Interviewer: The target is Killer protein from Methylobacterium, with this sequence: MIQSFHDSMTEAVFRGRCPKGFPADLFKAARRRLIALDGATALDDLKIPTSNRLHPLTADRAGQHAIAVNDQFRICFVWTDAGPERVEFTDYH

The starting minibinder is: DEDEETREFYRLTFDAMERELRRKGASEEAIEELRRIKRRFMAVIERDPDNYAAADAFLAVNARVAQ

Modelled complex:
């Protein structure tokens, strides 16, 4: 179960609201990933669907993982025993 | 197909919820209630995998099971 969000935009999408400035064409896809994060009981649960492209992050985001929304955007999080924390919809850089 | 993968995710998550309730010693009445909820939910998701009210209900049920 999601323990915390990095920002209010990501939380709004999880709650079923499309905030101003959020890419409206990605809203459904982003929410599917956030619901999957909330329901996951183990990190490996997120390997399905394979389009998630679950992978660890490095450098300034070491200790985080990401799942893809598309080629430009991803959802980043810290996986803990209690569930994902600091959940963040963001672009790739 | 991402729609079918989404339906499968929900199915597997409900099965995990039932296993967790059984592990916690939930009554057969509570298990049957979860199964009724799953049936109603899956009927909605079959037609509309992005249904907002169904997703909200799923999140609430999963949170209760995790407690």
């Amino acid at each position: 179960m999601i323990q915390s969000f990095h920002d209010s935009m990501t939380e709004a999408v999880f709650r079923g609201r499309c905030p101003k400035g959020f890419p409206a064409d990605l809203f459904k896809a982003a929410r599917r990933r956030l619901i999957a994060l909330d329901g996951a009981t183990a990190l490996d649960d997120l390997k399905i669907p394979t389009s998630n492209r679950l992978h660890p992050l490095t450098a300034d985001r070491a200790g985080q993982h990401a799942i893809a929304v598309n080629d430009q955007f991803r959802i980043c999080f810290v996986w803990t025993d209690a569930g994902p924390e600091r959940v963040e919809f963001t672009d790739y850089h | 197909d991402e729609d079918e993968e989404t339906r499968e995710f929900y199915r597997l998550t409900f099965d995990a919820m039932e296993r967790e309730l059984r592990r916690k010693g939930a009554s057969e009445e509570a298990i049957e209630e979860l199964r009724r909820i799953k049936r109603r939910f899956m009927a909605v998701i079959e037609r509309d995998p992005d249904n907002y009210a169904a997703a909200d209900a799923f999140l609430a049920v999963n949170a209760r099971v995790a407690q």

Designer: All structures and binding outcomes here are computed predictions, not laboratory measurements.

Interviewer: Does the binder mutant with Y52F and L59R lose affinity for the target?

Designer: No, predicted affinity is preserved. Both swaps sit in binder helix 3. Without its hydroxyl, the ring at 52 still lies against target F27 and also reaches G16 and R31. The arginine at 59 keeps leucine's contacts with target F14 and D38, but brings a positive charge near target R15. Either the effects cancel or both are small. The starting sequence remains the working design.

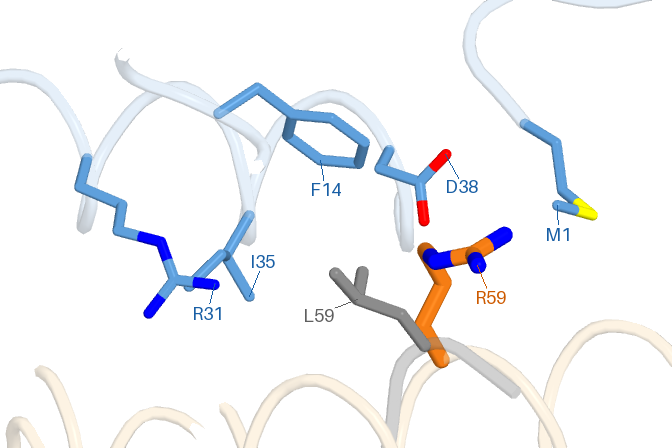
L59R near target M1, F14, R31, I35 and D38, with the old side chain gray, the new one orange and target residues blue. In every panel, a dashed line is a polar contact in that particular model; the text goes by what most predictions agree on, which may be fewer bonds.

Interviewer: Would the D50Q mutant bind more weakly than the working design, or more strongly?

Designer: More weakly, the prediction says. D50, in a binder loop, rests against target K28 and forms a salt bridge with R32. Glutamine can hydrogen bond but has no charge, so losing that bridge is a plausible cause. The mutant cannot be placed reliably on the target, which leaves its contacts unknown.

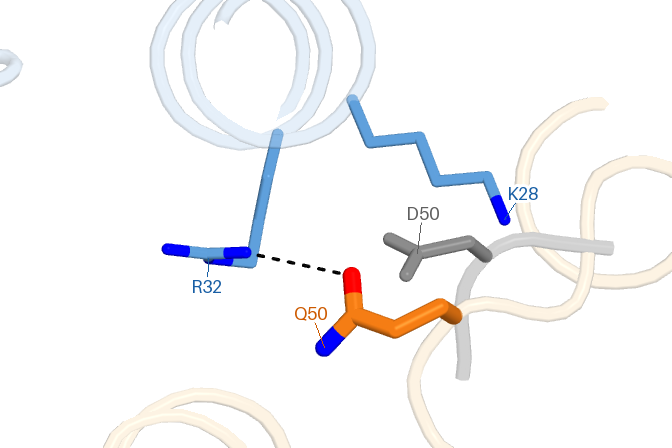
D50Q with target K28 and R32.

Interviewer: Any binding penalty from F9S with D56R?

Designer: Yes, a predicted penalty. F9 in binder helix 1 covers target I35 and A36, while D56 in helix 3 pairs with target R31. Serine would give up most of that nonpolar surface, and arginine would face a like charge. Either could hurt, and the mutant's position is too uncertain to say more.

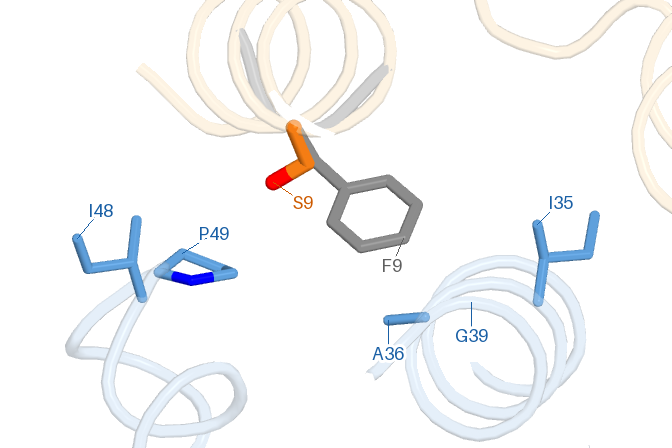
F9S, overlaid on the working design's pose, with target I35, A36, G39, I48 and P49.

Interviewer: Gain, loss or no change from E2M with Y52W?

Designer: A predicted loss. E2, at the start of binder helix 1, has a salt bridge to target R33 and a backbone hydrogen bond with R32. Methionine cannot supply the charge, and tryptophan needs more room than tyrosine beside target F27. No dependable bound arrangement emerges, and the two effects cannot be separated.

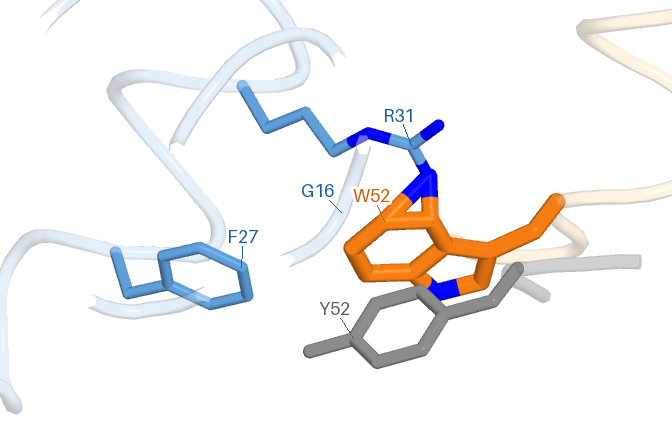
Y52W with target G16, F27 and R31.

Interviewer: Does the Y10N mutant lose affinity?

Designer: Yes, affinity is predicted to fall. Y10 in binder helix 1 leans on target I35, as do the binder's F9 and F58. Asparagine is shorter and more polar, so it probably leaves a gap in this aromatic cluster, although where the mutant sits is unclear.

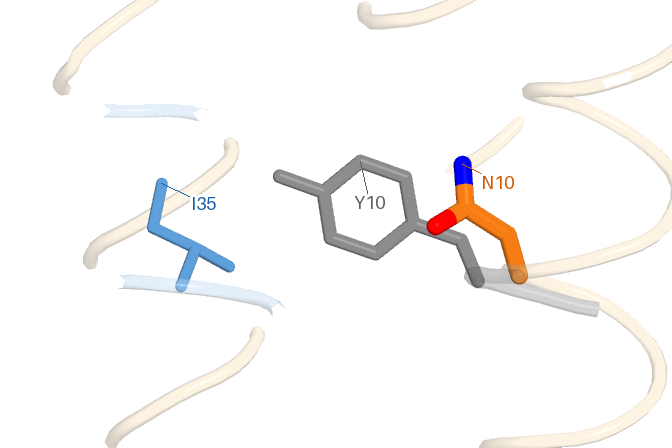
Y10N, overlaid on the working design's pose, with target I35.

Interviewer: Would T6K make binding weaker or stronger?

Designer: Weaker, by the prediction. T6 in binder helix 1 hydrogen bonds to target R32. Lysine replaces a small hydroxyl-bearing side chain with a long, positive one, a poor partner for arginine. That is an inference from chemistry, since the mutant has no trustworthy placement.

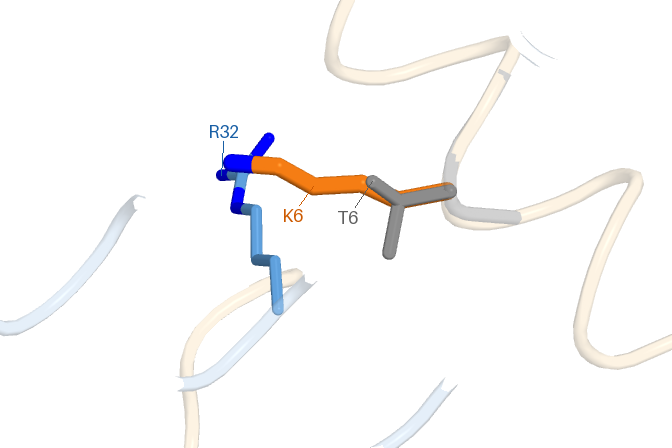
T6K, overlaid on the working design's pose, with target R32.

Interviewer: Any binding penalty from A60R?

Designer: None is predicted, and no bonus either. Position 60 is in binder helix 3, but neither alanine nor arginine makes lasting contact with the target, which may be why the added size and charge are tolerated. The working design is still the starting sequence.

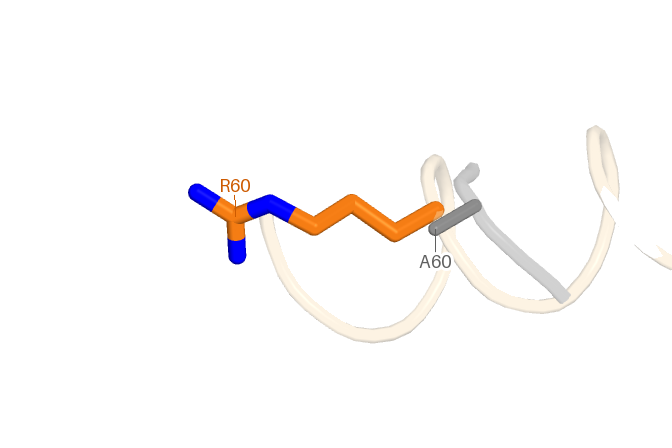
A60R, with no target residue close enough to be drawn.

Interviewer: Gain, loss or no change from A55Q?

Designer: A large predicted gain. Alanine at this spot in binder helix 3 only grazes target R31 and I35. Glutamine lies against both and hydrogen bonds to R31. It seems to fill unused space, with its carbon stem suited to packing and its amide suited to the arginine. The backbone hydrogen bond between binder E2 and target R32 disappears, but the mutant comes out well ahead and becomes the working design.

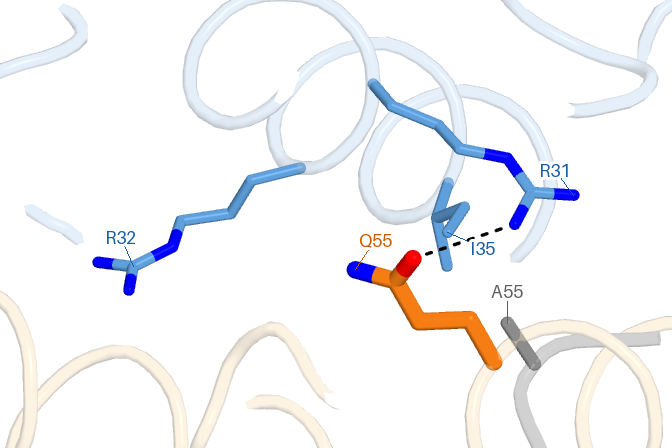
A55Q with target R31, R32 and I35.

Interviewer: Does the mutant with D3T and E5D lose affinity?

Designer: Yes, predicted affinity drops sharply. Both swaps are in binder helix 1. Threonine gives up D3's salt bridge to target R32. The shorter acid at 5 still touches target P49 but loses a hydrogen bond to the backbone of T50. Binder T6 also lets go of target R32, and binder Q55 stops packing against target R31. New hydrogen bonding from binder N62 to target D38 does not make up the difference. I suspect the loosened hold on R32, though this pair cannot establish that.

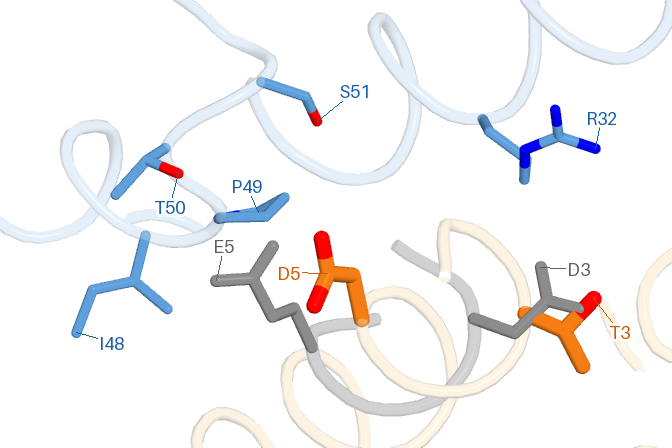
E5D and D3T with target R32, I48, P49, T50 and S51.

Interviewer: Would E5D with A63R bind more weakly than the working design, or more strongly?

Designer: Much more strongly, as modelled. In binder helix 3, arginine keeps alanine's contact with target M1 and adds a salt bridge to D38, an acid in a largely basic site. Binder D5 again keeps target P49 and loses T50. Binder E2 regains its backbone hydrogen bond with target R32, and binder F9 settles against target I35. The new bridge is an appealing explanation, but neither swap is seen alone. Both join A55Q in the working design.

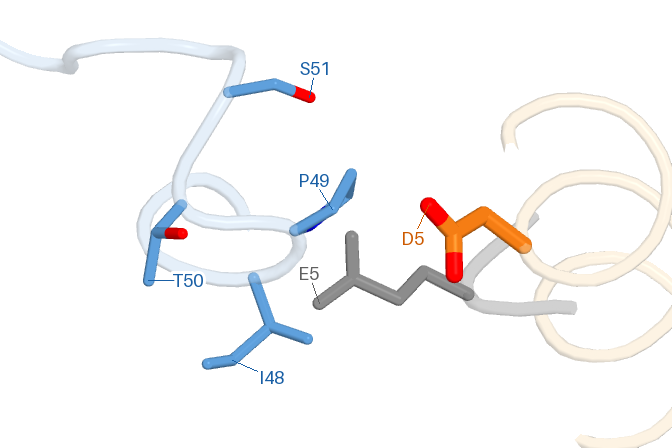
E5D with target I48, P49, T50 and S51.

Interviewer: Any binding penalty from A16S with E29A?

Designer: Neither a penalty nor a bonus is expected. Position 16 is in binder helix 1 and position 29 in helix 2, and neither engages the target consistently before or after. These swaps are not kept.

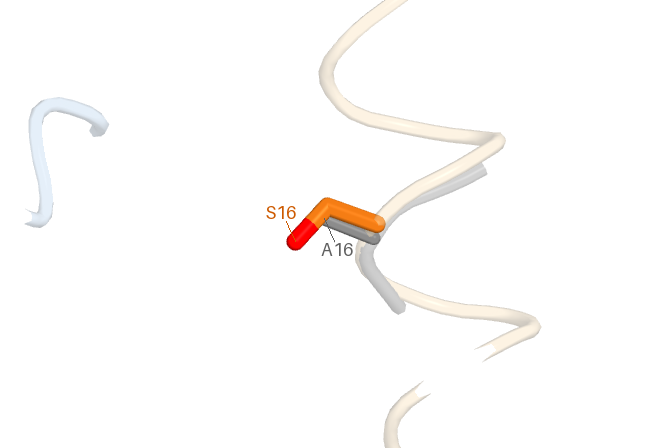
A16S, with no target residue near enough to show.

Interviewer: Gain, loss or no change from Q55Y with R63K?

Designer: A large predicted loss. Tyrosine lies against target R32 and I35 but lacks glutamine's hydrogen bond to R31. Lysine still touches target M1 yet makes no bridge to D38, so a positive charge may not suffice without arginine's reach and broad tip. Binder E2 and T6 lose their hydrogen bonds with target R32, and binder F9 leaves target I35. Added packing at target G39 and D38 does not compensate. Either swap, or both, could be responsible.

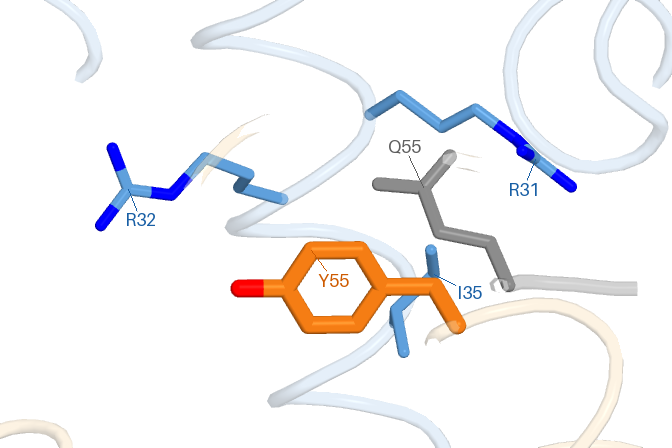
Q55Y with target R31, R32 and I35.

Interviewer: Does the mutant with E2D and R63V lose affinity?

Designer: Yes, computed affinity is lower. Aspartate at 2 forms salt bridges with target R32 and R33 and a hydrogen bond to S51, though the backbone bond with R32 goes. Valine keeps the contact with target M1 but cannot pair with D38. Packing shifts too, with binder F9 losing target I35 and meeting D45. The missing D38 bridge may outweigh whatever the aspartate offers.

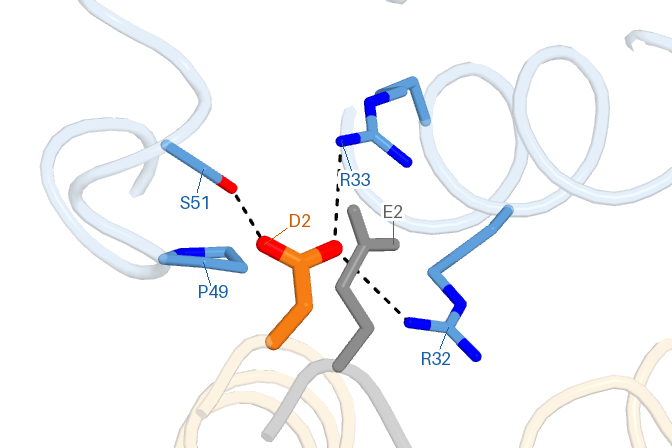
E2D with target R32, R33, P49 and S51.

Interviewer: Would D3P with D50S be weaker or stronger?

Designer: Far weaker, according to the prediction, and with no clear way of sitting on the target. Binder D3 and D50 both form salt bridges with target R32, from helix 1 and the loop respectively. The swaps remove both charges, and proline might also alter the start of the helix.

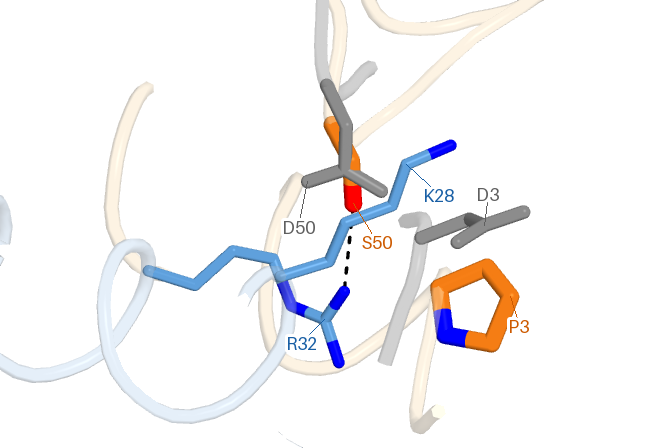
D50S and D3P with target K28 and R32.

Interviewer: Any binding penalty from D3R?

Designer: Yes, a large one is predicted, and here position 3 changes alone. The salt bridge to target R32 vanishes, and the new arginine finds no stable partner. Binder E2 and T6 lose their hydrogen bonds with R32 as well, and binder F9 comes off target I35, despite new packing by binder T13 and L59. Reversing the charge appears to unsettle the surrounding network.

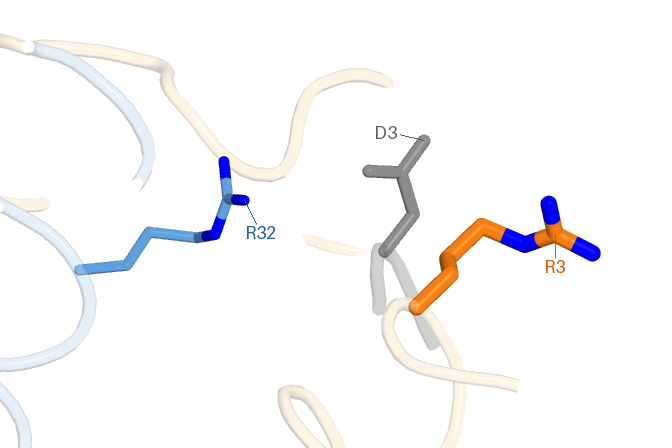
D3R with target R32.

Interviewer: Gain, loss or no change from E2D with Q55E?

Designer: A large loss in predicted binding, which the contacts do not explain. Binder D2 bridges to target R32 and R33. Glutamate at 55 stays against target I35 and trades glutamine's hydrogen bond and packing at R31 for a salt bridge. Binder D50 even gains a bridge to target K28. Perhaps a charge beside the nonpolar I35 is costly to strip of water, but that is conjecture. Extra salt bridges do not guarantee a better design.

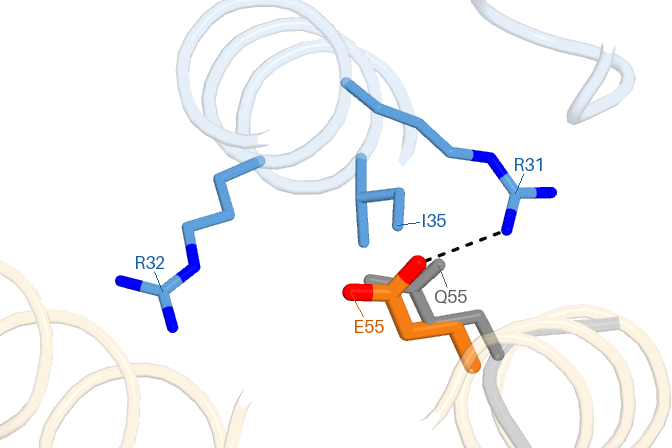
Q55E with target R31, R32 and I35.

Interviewer: Does the Y52P mutant lose affinity?

Designer: No, modelled affinity is about the same. Proline gives up the ring's contact with target F27 and only brushes R31, suggesting that the ring contributes little. Position 52 is near the beginning of binder helix 3, where proline is usually easier to accommodate than in the middle. The working design keeps tyrosine.

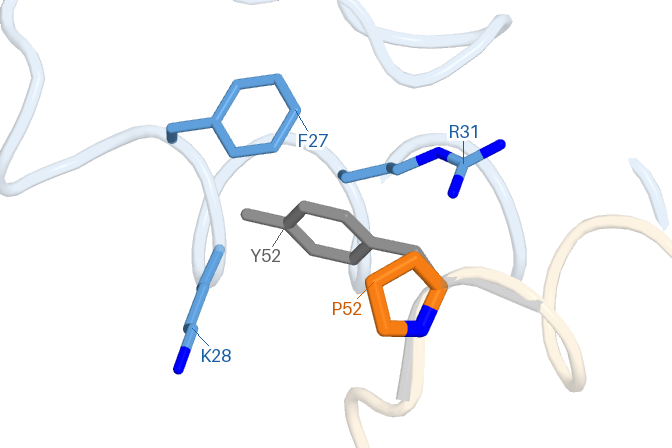
Y52P with target F27, K28 and R31.

Interviewer: Would F9W with Y52W bind more weakly or more strongly?

Designer: More weakly, in the prediction. Tryptophan at 9 holds on to target I35 and A36 but loses phenylalanine's contact with G39, and binder D5 slips off target P49. Tryptophan at 52 meets target F27 as tyrosine does. The larger ring at 9 may nudge helix 1, but both mutants containing Y52W fare worse, so that swap cannot be cleared.

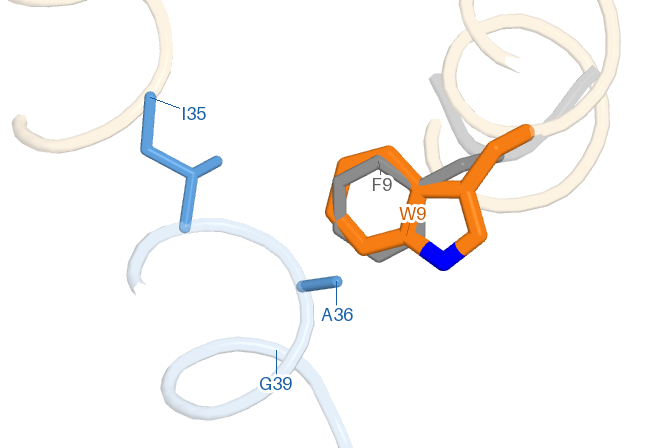
F9W with target I35, A36 and G39.

Interviewer: Any binding penalty from E2D with Y52K?

Designer: None; it's a predicted bonus, and both swaps enter the working design. Aspartate keeps the backbone hydrogen bond with target R32 and the bridge to R33, and adds a bridge to R32. Lysine at 52 touches target G16 instead of F27. The shorter acid may fit the neighbouring arginines better, but E2D also appears in mutants that lose ground, and neither swap is isolated, so the credit belongs to the pair.

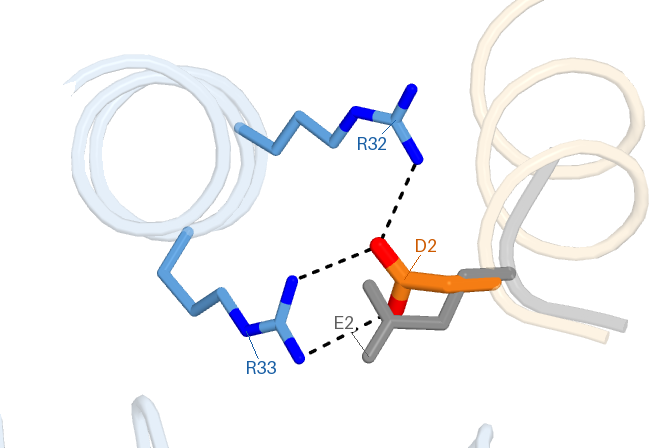
E2D with target R32 and R33.

Interviewer: Which design is best overall?

Designer: The one carrying E2D, E5D, Y52K, A55Q and A63R. It is predicted to bind far better than the start, with a confidently modelled interface. Its sequence is: DDDEDTREFYRLTFDAMERELRRKGASEEAIEELRRIKRRFMAVIERDPDNKAAQDAFLAVNRRVAQ

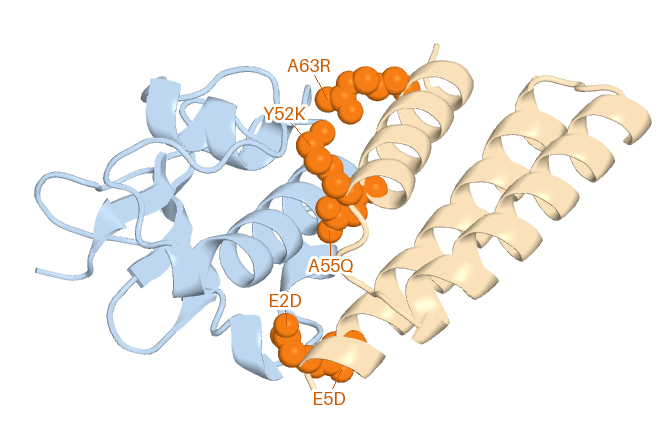
The final complex, with the target pale blue, the binder pale orange and side chains that differ from the start as orange spheres.

Interviewer: What does this target want from a binder?

Designer: The predictions favor acids facing the target's R31, R32 and R33. R32 is central, held by binder aspartates at 2, 3 and 50 and threonine at 6, while binder D56 pairs with R31. Beside this charged patch, target I35 is covered by the binder's aromatic F9, Y10 and F58, along with L59. At binder position 55 they favor neutral glutamine, which both packs and hydrogen bonds, and at 63 an arginine that reaches target D38.

They argue against a positive charge at binder position 3 or 6, removing the acid at 50, and a small polar residue at 10. With less certainty, because the swaps come in pairs, they also disfavor serine or tryptophan at 9, tyrosine or glutamate at 55, arginine at 56, and lysine or valine at 63. Position 52 accepts quite different side chains, though tryptophan is doubtful, and the swaps at 16, 29 and 60, which lack steady target contacts, make little predicted difference.